The target is an archaeal toxin of the RelE/ParE family, part of a type II toxin-antitoxin system. The site spans strand and helix residues, and the binder is a nanobody that reaches it mainly through CDR3. All structures here are computed rather than measured, as is every verdict on whether a substitution strengthens, weakens or maintains binding.

Target sequence: MTRYRVLLSQTAVSQLSLLDSKQKKRIKDALMSLDDDPFRRRSGSDIKKLVTPDEPSLYRLRSGDYRAIYFVVNHEVKVTEIIHRSKGYKWLE

Starting nanobody: EVQLLESGGGEVQPGGSLRLSCAASGFTISSYDMSWYRQAPGKQREWVSVIFLDGSTRYAESVKGRFTISRDNAKNTLYLQMSSLRAEDTAVYYCVRVGGGFGLIRSDDWFYWGQGTLVTVKP

Predicted complex (target, then binder):
Amino acid sequence: MTRYRVLLSQTAVSQLSLLDSKQKKRIKDALMSLDDDPFRRRSGSDIKKLVTPDEPSLYRLRSGDYRAIYFVVNHEVKVTEIIHRSKGYKWLE
Amino acid sequence: EVQLLESGGGEVQPGGSLRLSCAASGFTISSYDMSWYRQAPGKQREWVSVIFLDGSTRYAESVKGRFTISRDNAKNTLYLQMSSLRAEDTAVYYCVRVGGGFGLIRSDDWFYWGQGTLVTVKP
Repeated sequence: MTRYRVLLSQTAVSQLSLLDSKQKKRIKDALMSLDDDPFRRRSGSDIKKLVTPDEPSLYRLRSGDYRAIYFVVNHEVKVTEIIHRSKGYKWLE
Repeated sequence: EVQLLESGGGEVQPGGSLRLSCAASGFTISSYDMSWYRQAPGKQREWVSVIFLDGSTRYAESVKGRFTISRDNAKNTLYLQMSSLRAEDTAVYYCVRVGGGFGLIRSDDWFYWGQGTLVTVKP
């Protein structure tokens, strides 16, 4: 029973394709789990609402050393970027 | 309609240089992330380099410092400048466009591939 469609931007696709097969599968599986409830944390602080202006709120999903940035509109989870924690800004931690 | 036409491959001696070109038609390359992949005989296809919409670039560790990806938006052409070539760089090189907009995570159809150009680094 899925309530949301999970979509990747072309940038997120490009970033995901750079990962080795194990890391790619792990973060893909984490992102696919957002199809049920993209707002509810699965394990502690894996999902964080980011402090942004007043447009669609941005969220961060943590999976290992990677962070996926997404927003939710019309039952679509739109993943814009997938970045390594070492290359992200500190506020994404 | 979407076509990617690679050229510039050939034979080169170790330490030599080649510049690969990928002429794009049916779309504007500045609207997409563009990549190079390569496949050596008997091996799996591997990623080489990407240039993102914002112009930032990334490289596989095996080619870092030797290869440079670039594009010329006026000519709608993607380039790969290869230098300090080694025998292990021998492969068919593919120009790749990443799909535009947002696509379903469950889809495996994110990429458009050219036909490839052969680079042979002779011993």

In the starting model, binder Gly103 and Ile105 form backbone hydrogen bonds with Leu8 and Val6 of a target strand. Binder Phe102 lies against strand residues, while Trp110 and Phe111 meet the helix around target Val13. CDR1 and CDR2 contact the same helix, between Gln10 and Leu18.

## Candidate 1: L104Y

Predicted affinity falls with L104Y. In CDR3, Leu104 rests against target Arg5 and Leu7, whereas the tyrosine variant cannot be placed reliably. A bulky ring may fit poorly on this stretch of strand.

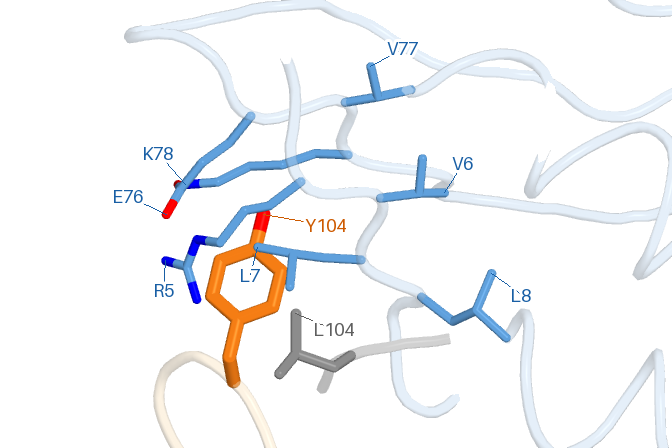
L104Y is overlaid on the earlier pose near target Arg5 and Leu7, with the old side chain gray, the new one orange and target residues blue. In every panel, a dashed line is a polar contact in that particular model; the discussion ignores those that don't recur across predictions.

## Candidate 2: D33Y and I105F

Together, D33Y and I105F are expected to reduce affinity. Asp33 in CDR1 hydrogen bonds to target Ser14 and has a backbone hydrogen bond with Gln10. Binder Ile105 sits among target Val6, Leu8, Lys28, Leu31 and Met32. No dependable pose emerges with the aromatic replacements, and either could be crowding its surroundings.

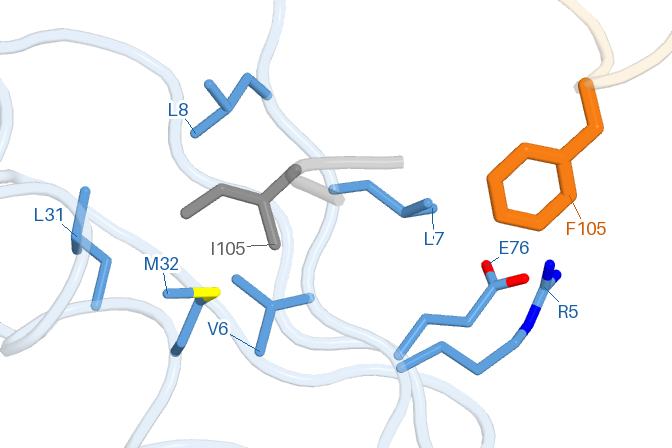
I105F is overlaid on the earlier pose beside target Val6, Leu8, Leu31 and Met32.

## Candidate 3: D33Q

With D33Q alone, the nanobody is predicted to bind worse. Glutamine removes the charge and lengthens the side chain that met target Ser14, and the binding geometry becomes uncertain. The extra reach may be awkward so close to the helix.

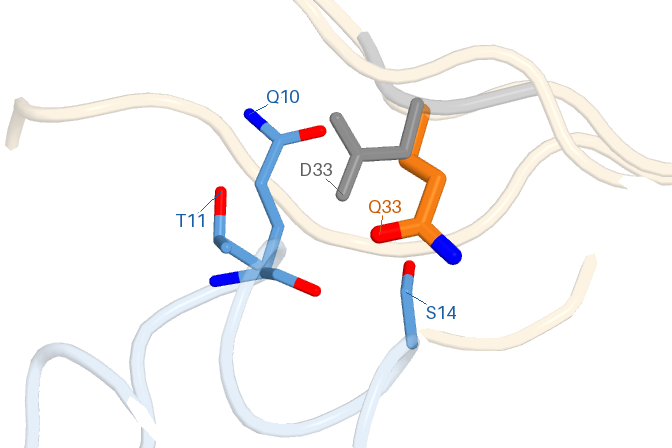
D33Q is superimposed on the earlier pose next to target Gln10, Thr11 and Ser14.

## Candidate 4: I105L

The modelled interface deteriorates with I105L. Leucine matches isoleucine in size and hydrophobicity but branches farther from the backbone, and this variant has no trustworthy pose. The largely nonpolar patch around target Val6, Leu8, Leu31 and Met32 appears sensitive to shape.

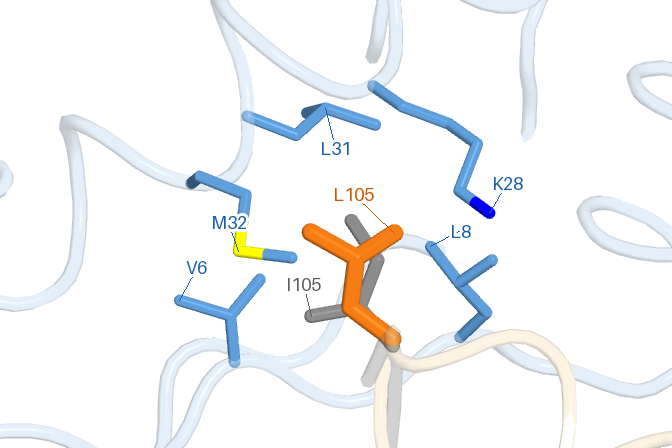
I105L is shown among target Val6, Leu8, Lys28, Leu31 and Met32.

## Candidate 5: F102T

F102T lowers predicted affinity. Binder Phe102 spreads across target Leu7, Leu8, Ser9, Phe71, Lys78 and Thr80. Small, polar threonine probably cannot cover that surface, although the variant's placement is too uncertain to show it. The starting nanobody remains the best design so far.

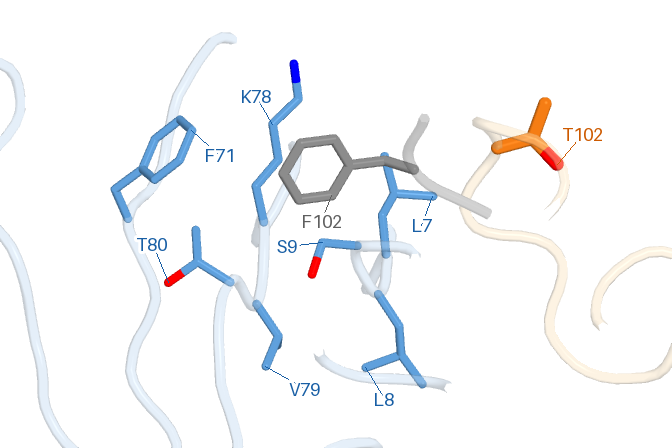
F102T is laid onto the earlier pose near target Leu7, Phe71, Lys78 and Thr80.

## Candidate 6: D33V and L104D

Predicted affinity rises sharply with D33V and L104D. Binder Val33 gives up the hydrogen bond to target Ser14, but keeps the backbone bond with Gln10 and now packs against that residue. Binder Asp104 stays against target Leu7 and forms a salt bridge with Arg5, whose charge leucine could not complement. A backbone hydrogen bond between binder Gly101 and target Gln10 is lost.

Both the charge pairing and the compact nonpolar contact are plausible benefits, but their shares cannot be separated. Both substitutions are carried forward.

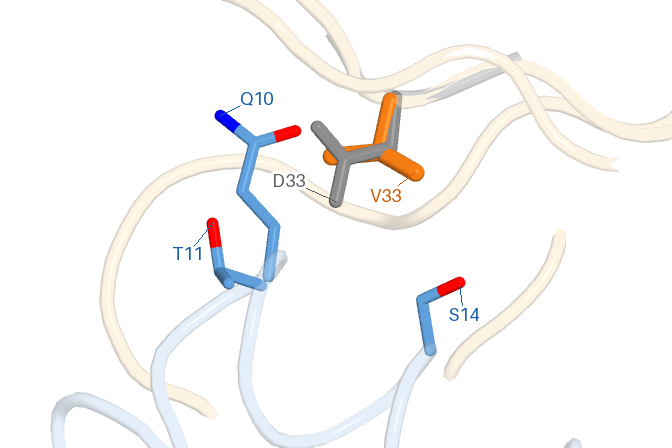
D33V is shown beside target Gln10, Thr11 and Ser14.

## Candidate 7: V33R and R106V

The pair V33R and R106V is predicted to bind far worse than the best design so far. A long, charged side chain replaces the valine against target Gln10, while CDR3 loses the arginine that forms a salt bridge with target Asp35. Either could explain why no convincing complex results.

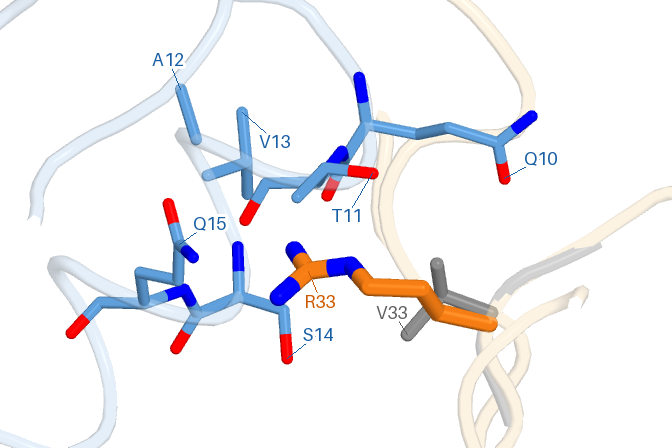
V33R is overlaid on the earlier pose along target residues Gln10 to Gln15.

## Candidate 8: V98Q and F102Q

V98Q with F102Q is expected to reduce affinity greatly. In CDR3, Val98 touches target Gln10 and Val13, and Phe102 covers the surface around target Leu7 and Phe71. The new contacts cannot be read with confidence, but polar amides are likely poor replacements where nonpolar side chains were packed.

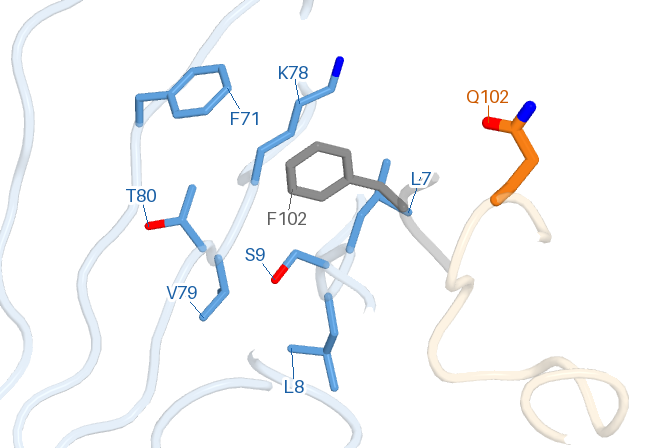
F102Q is superimposed on the earlier pose near target Leu7, Phe71 and Lys78.

## Candidate 9: S31N and F102E

With S31N and F102E, predicted affinity falls steeply. Ser31 in CDR1 has a backbone hydrogen bond with target Gln10, whose fate is unclear because the variant lacks a reliable pose. Glutamate at binder position 102 might seem a partner for target Lys78, but it also puts a charge beside Leu7 and Phe71. Losing the ring is a likely cause, given F102T, though S31N may contribute.

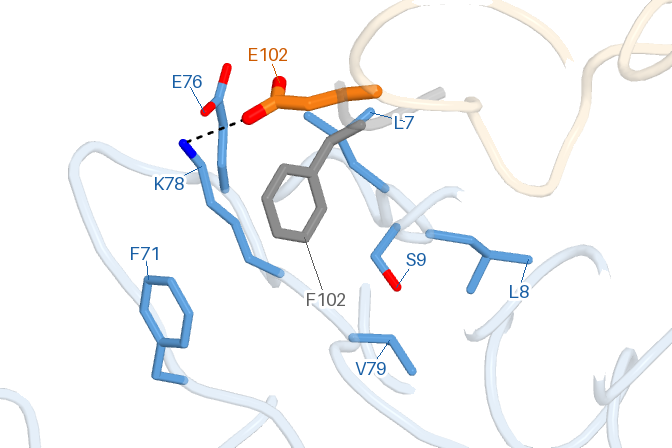
F102E is shown with target Leu7, Phe71, Glu76 and Lys78.

## Candidate 10: G103L

The modelled interface improves greatly with G103L. Binder Leu103 preserves glycine's backbone hydrogen bond with target Leu8 and adds a side chain that reaches Val13. One CDR3 residue now engages both strand and helix, and the added hydrophobic contact probably explains the gain. The substitution joins the best design so far.

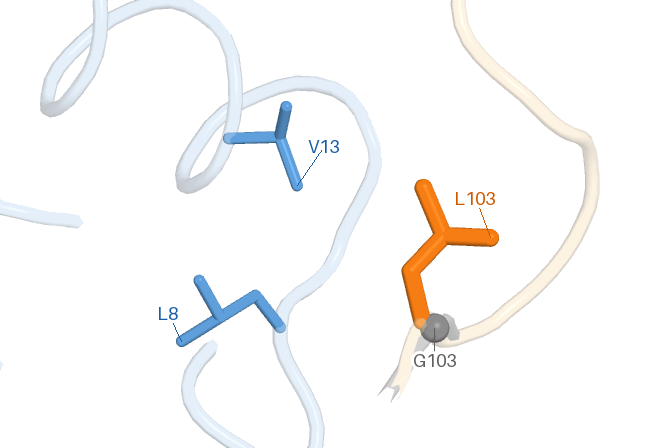
G103L is shown next to target Leu8 and Val13.

## Candidate 11: R106I and F111R

A large drop in predicted affinity follows R106I and F111R. Binder Arg106 lies against target Met32 and pairs with Asp35, while Phe111 contacts target Val13. The variant cannot be positioned with any certainty. It removes a charge that has a partner and introduces one at a nonpolar contact, and both changes could be costly.

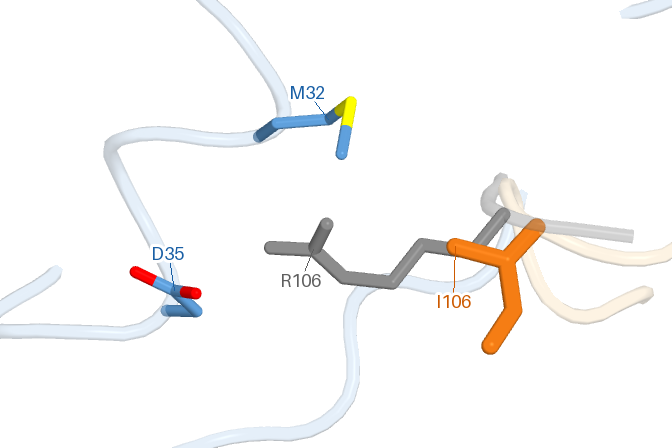
R106I is shown beside target Met32 and Asp35.

## Candidate 12: Y32T and I105L

The nanobody carrying Y32T and I105L is predicted to bind worse. Position 32 in CDR1 only grazes target Gln10 with either side chain. Binder Leu105 keeps the backbone bond to target Val6 and the same packing partners as isoleucine, so the contacts do not explain the decline. It does agree with the result for I105L alone.

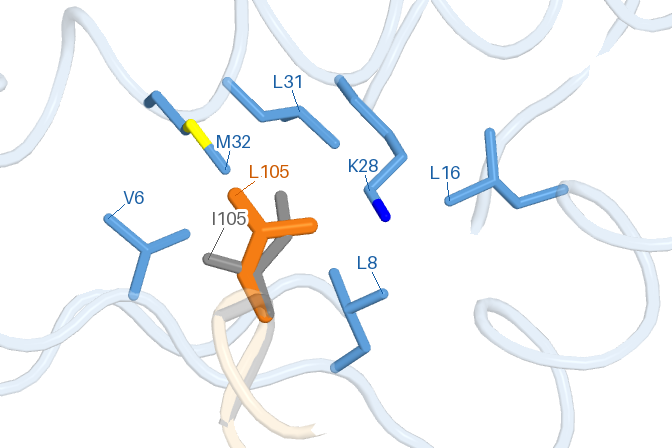
I105L is shown with target Val6, Leu8, Leu16, Lys28, Leu31 and Met32.

## Candidate 13: V33Y and F111L

With V33Y and F111L, the modelled interface deteriorates severely. Binder Tyr33 contacts target Gln10 and Thr11 and hydrogen bonds to Thr11, but the backbone bonds from positions 31 and 33 to Gln10 disappear. Binder Leu111 scarcely reaches target Val13, and Phe52 in CDR2 loses target Ser14.

A hydrogen bond also appears between framework Tyr37 and target Ser17. The pattern suggests that the nanobody shifts against the helix, with the new bonds failing to repay the losses.

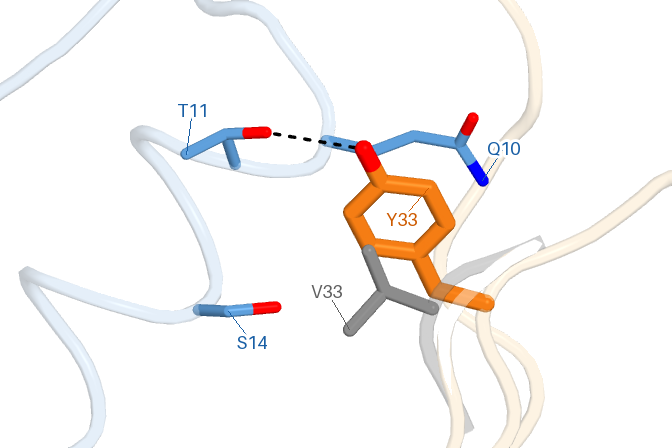
V33Y is shown against target Gln10, Thr11 and Ser14.

## Candidate 14: G99K and F102W

Combining G99K and F102W is expected to enhance affinity. Binder Lys99, like the glycine before it, only brushes target Gln10. Trp102 retains the contacts with target Leu7, Leu8, Ser9, Phe71 and Lys78, though not Thr80, and binder Phe52 gains contact with target Gln15. The broader ring may cover the strand surface better, but an effect of Lys99 on the loop cannot be excluded. Both substitutions are kept.

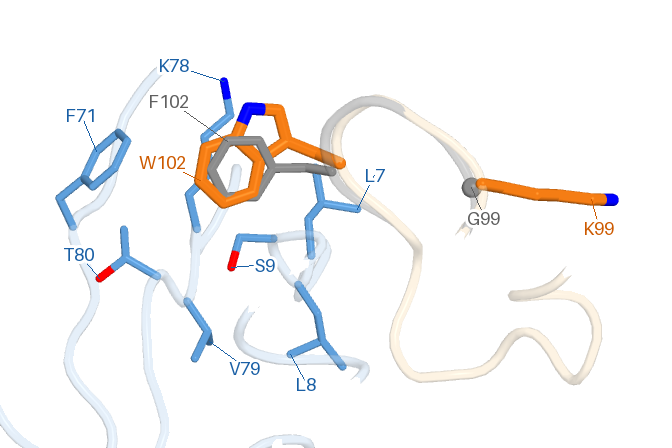
F102W and G99K are shown with target residues including Leu7, Ser9, Phe71 and Lys78.

## Candidate 15: S31A and V33I

Predicted affinity is essentially unchanged by S31A and V33I. Binder Ile33 keeps valine's interactions with target Gln10 and extends to Thr11 and Ser14. Meanwhile, binder Ala31 loses the backbone bond to Gln10, and Phe52 loses a contact with target Thr11. Gains and losses may cancel, and neither substitution is adopted.

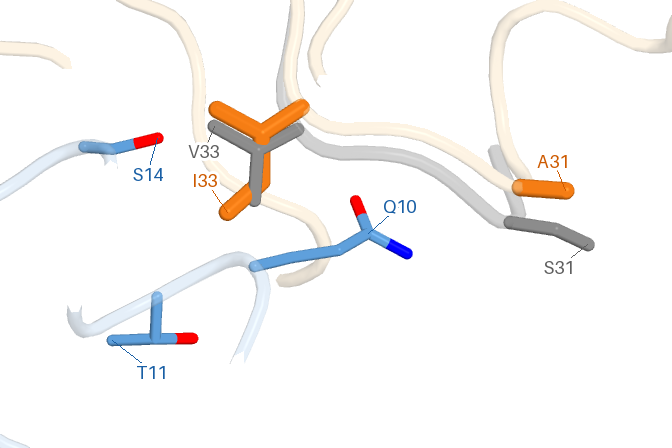
V33I and S31A are shown near target Gln10, Thr11 and Ser14.

## Candidate 16: V33L and F111V

V33L and F111V give a nanobody predicted to bind much worse. Binder Leu33 holds the same contacts with target Gln10 as valine, but Val111 has no lasting contact with the target. Binder Ser31 loses its bond to Gln10, Phe52 leaves target Thr11 and Ser14, and Tyr37 again bonds to target Ser17. The resemblance to candidate 13 suggests a similar shift, which could stem from the larger residue at 33, the smaller one at 111, or both.

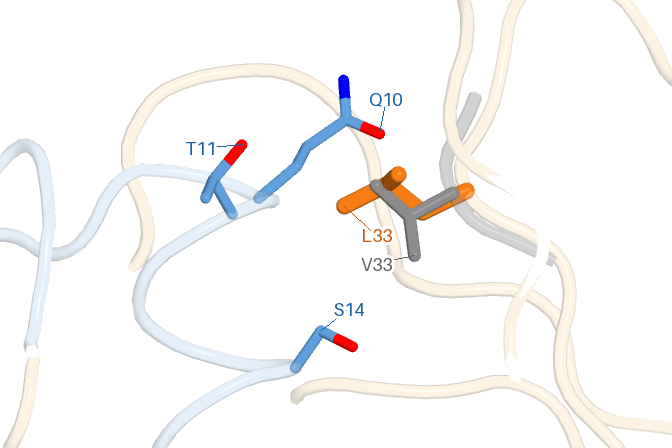
V33L is shown alongside target Gln10, Thr11 and Ser14.

## The final design

Candidate 14 ranks highest in the series. It differs from the start by D33V, G99K, F102W, G103L and L104D, has a confidently modelled interface, and is predicted to bind far better.

Final nanobody: EVQLLESGGGEVQPGGSLRLSCAASGFTISSYVMSWYRQAPGKQREWVSVIFLDGSTRYAESVKGRFTISRDNAKNTLYLQMSSLRAEDTAVYYCVRVKGGWLDIRSDDWFYWGQGTLVTVKP

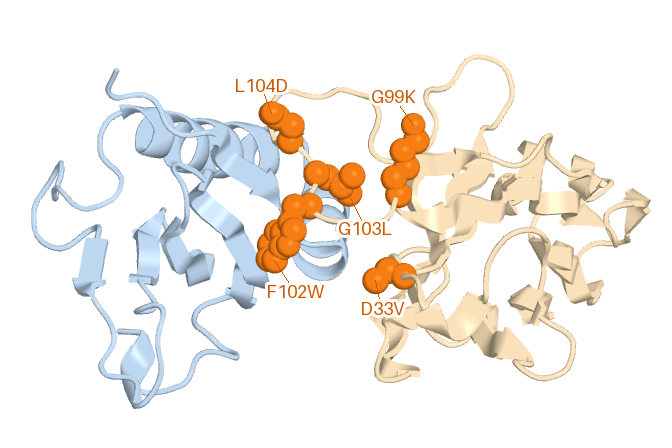
The whole final complex is shown with the target pale blue, the binder pale orange and the side chains that differ from the start as orange spheres.

## What this target wants

The predictions favor a CDR3 that pairs its backbone with target Val6 and Leu8 and matches each side chain to the neighbouring surface. That means a large aromatic at binder position 102, leucine at 103 reaching target Val13, and isoleucine at 105 against target Leu31 and Met32. Complementary charges accompany this packing, with binder Asp104 facing target Arg5 and binder Arg106 facing target Asp35.

Along the target helix, the favored designs have valine or isoleucine at binder position 33 beside Gln10, and keep binder Val98, Trp110 and Phe111 around Val13. Binder Phe52, Trp47, Val50 and Arg58 continue the contact toward target Leu18, though these, like Trp110, are never varied.

Single substitutions argue against glutamine at 33, threonine at 102, tyrosine at 104 and leucine at 105. Paired substitutions give less direct warnings against tyrosine, arginine or leucine at 33, polar replacements at 98 and 102, phenylalanine at 105, and giving up either Arg106 or the ring of Phe111.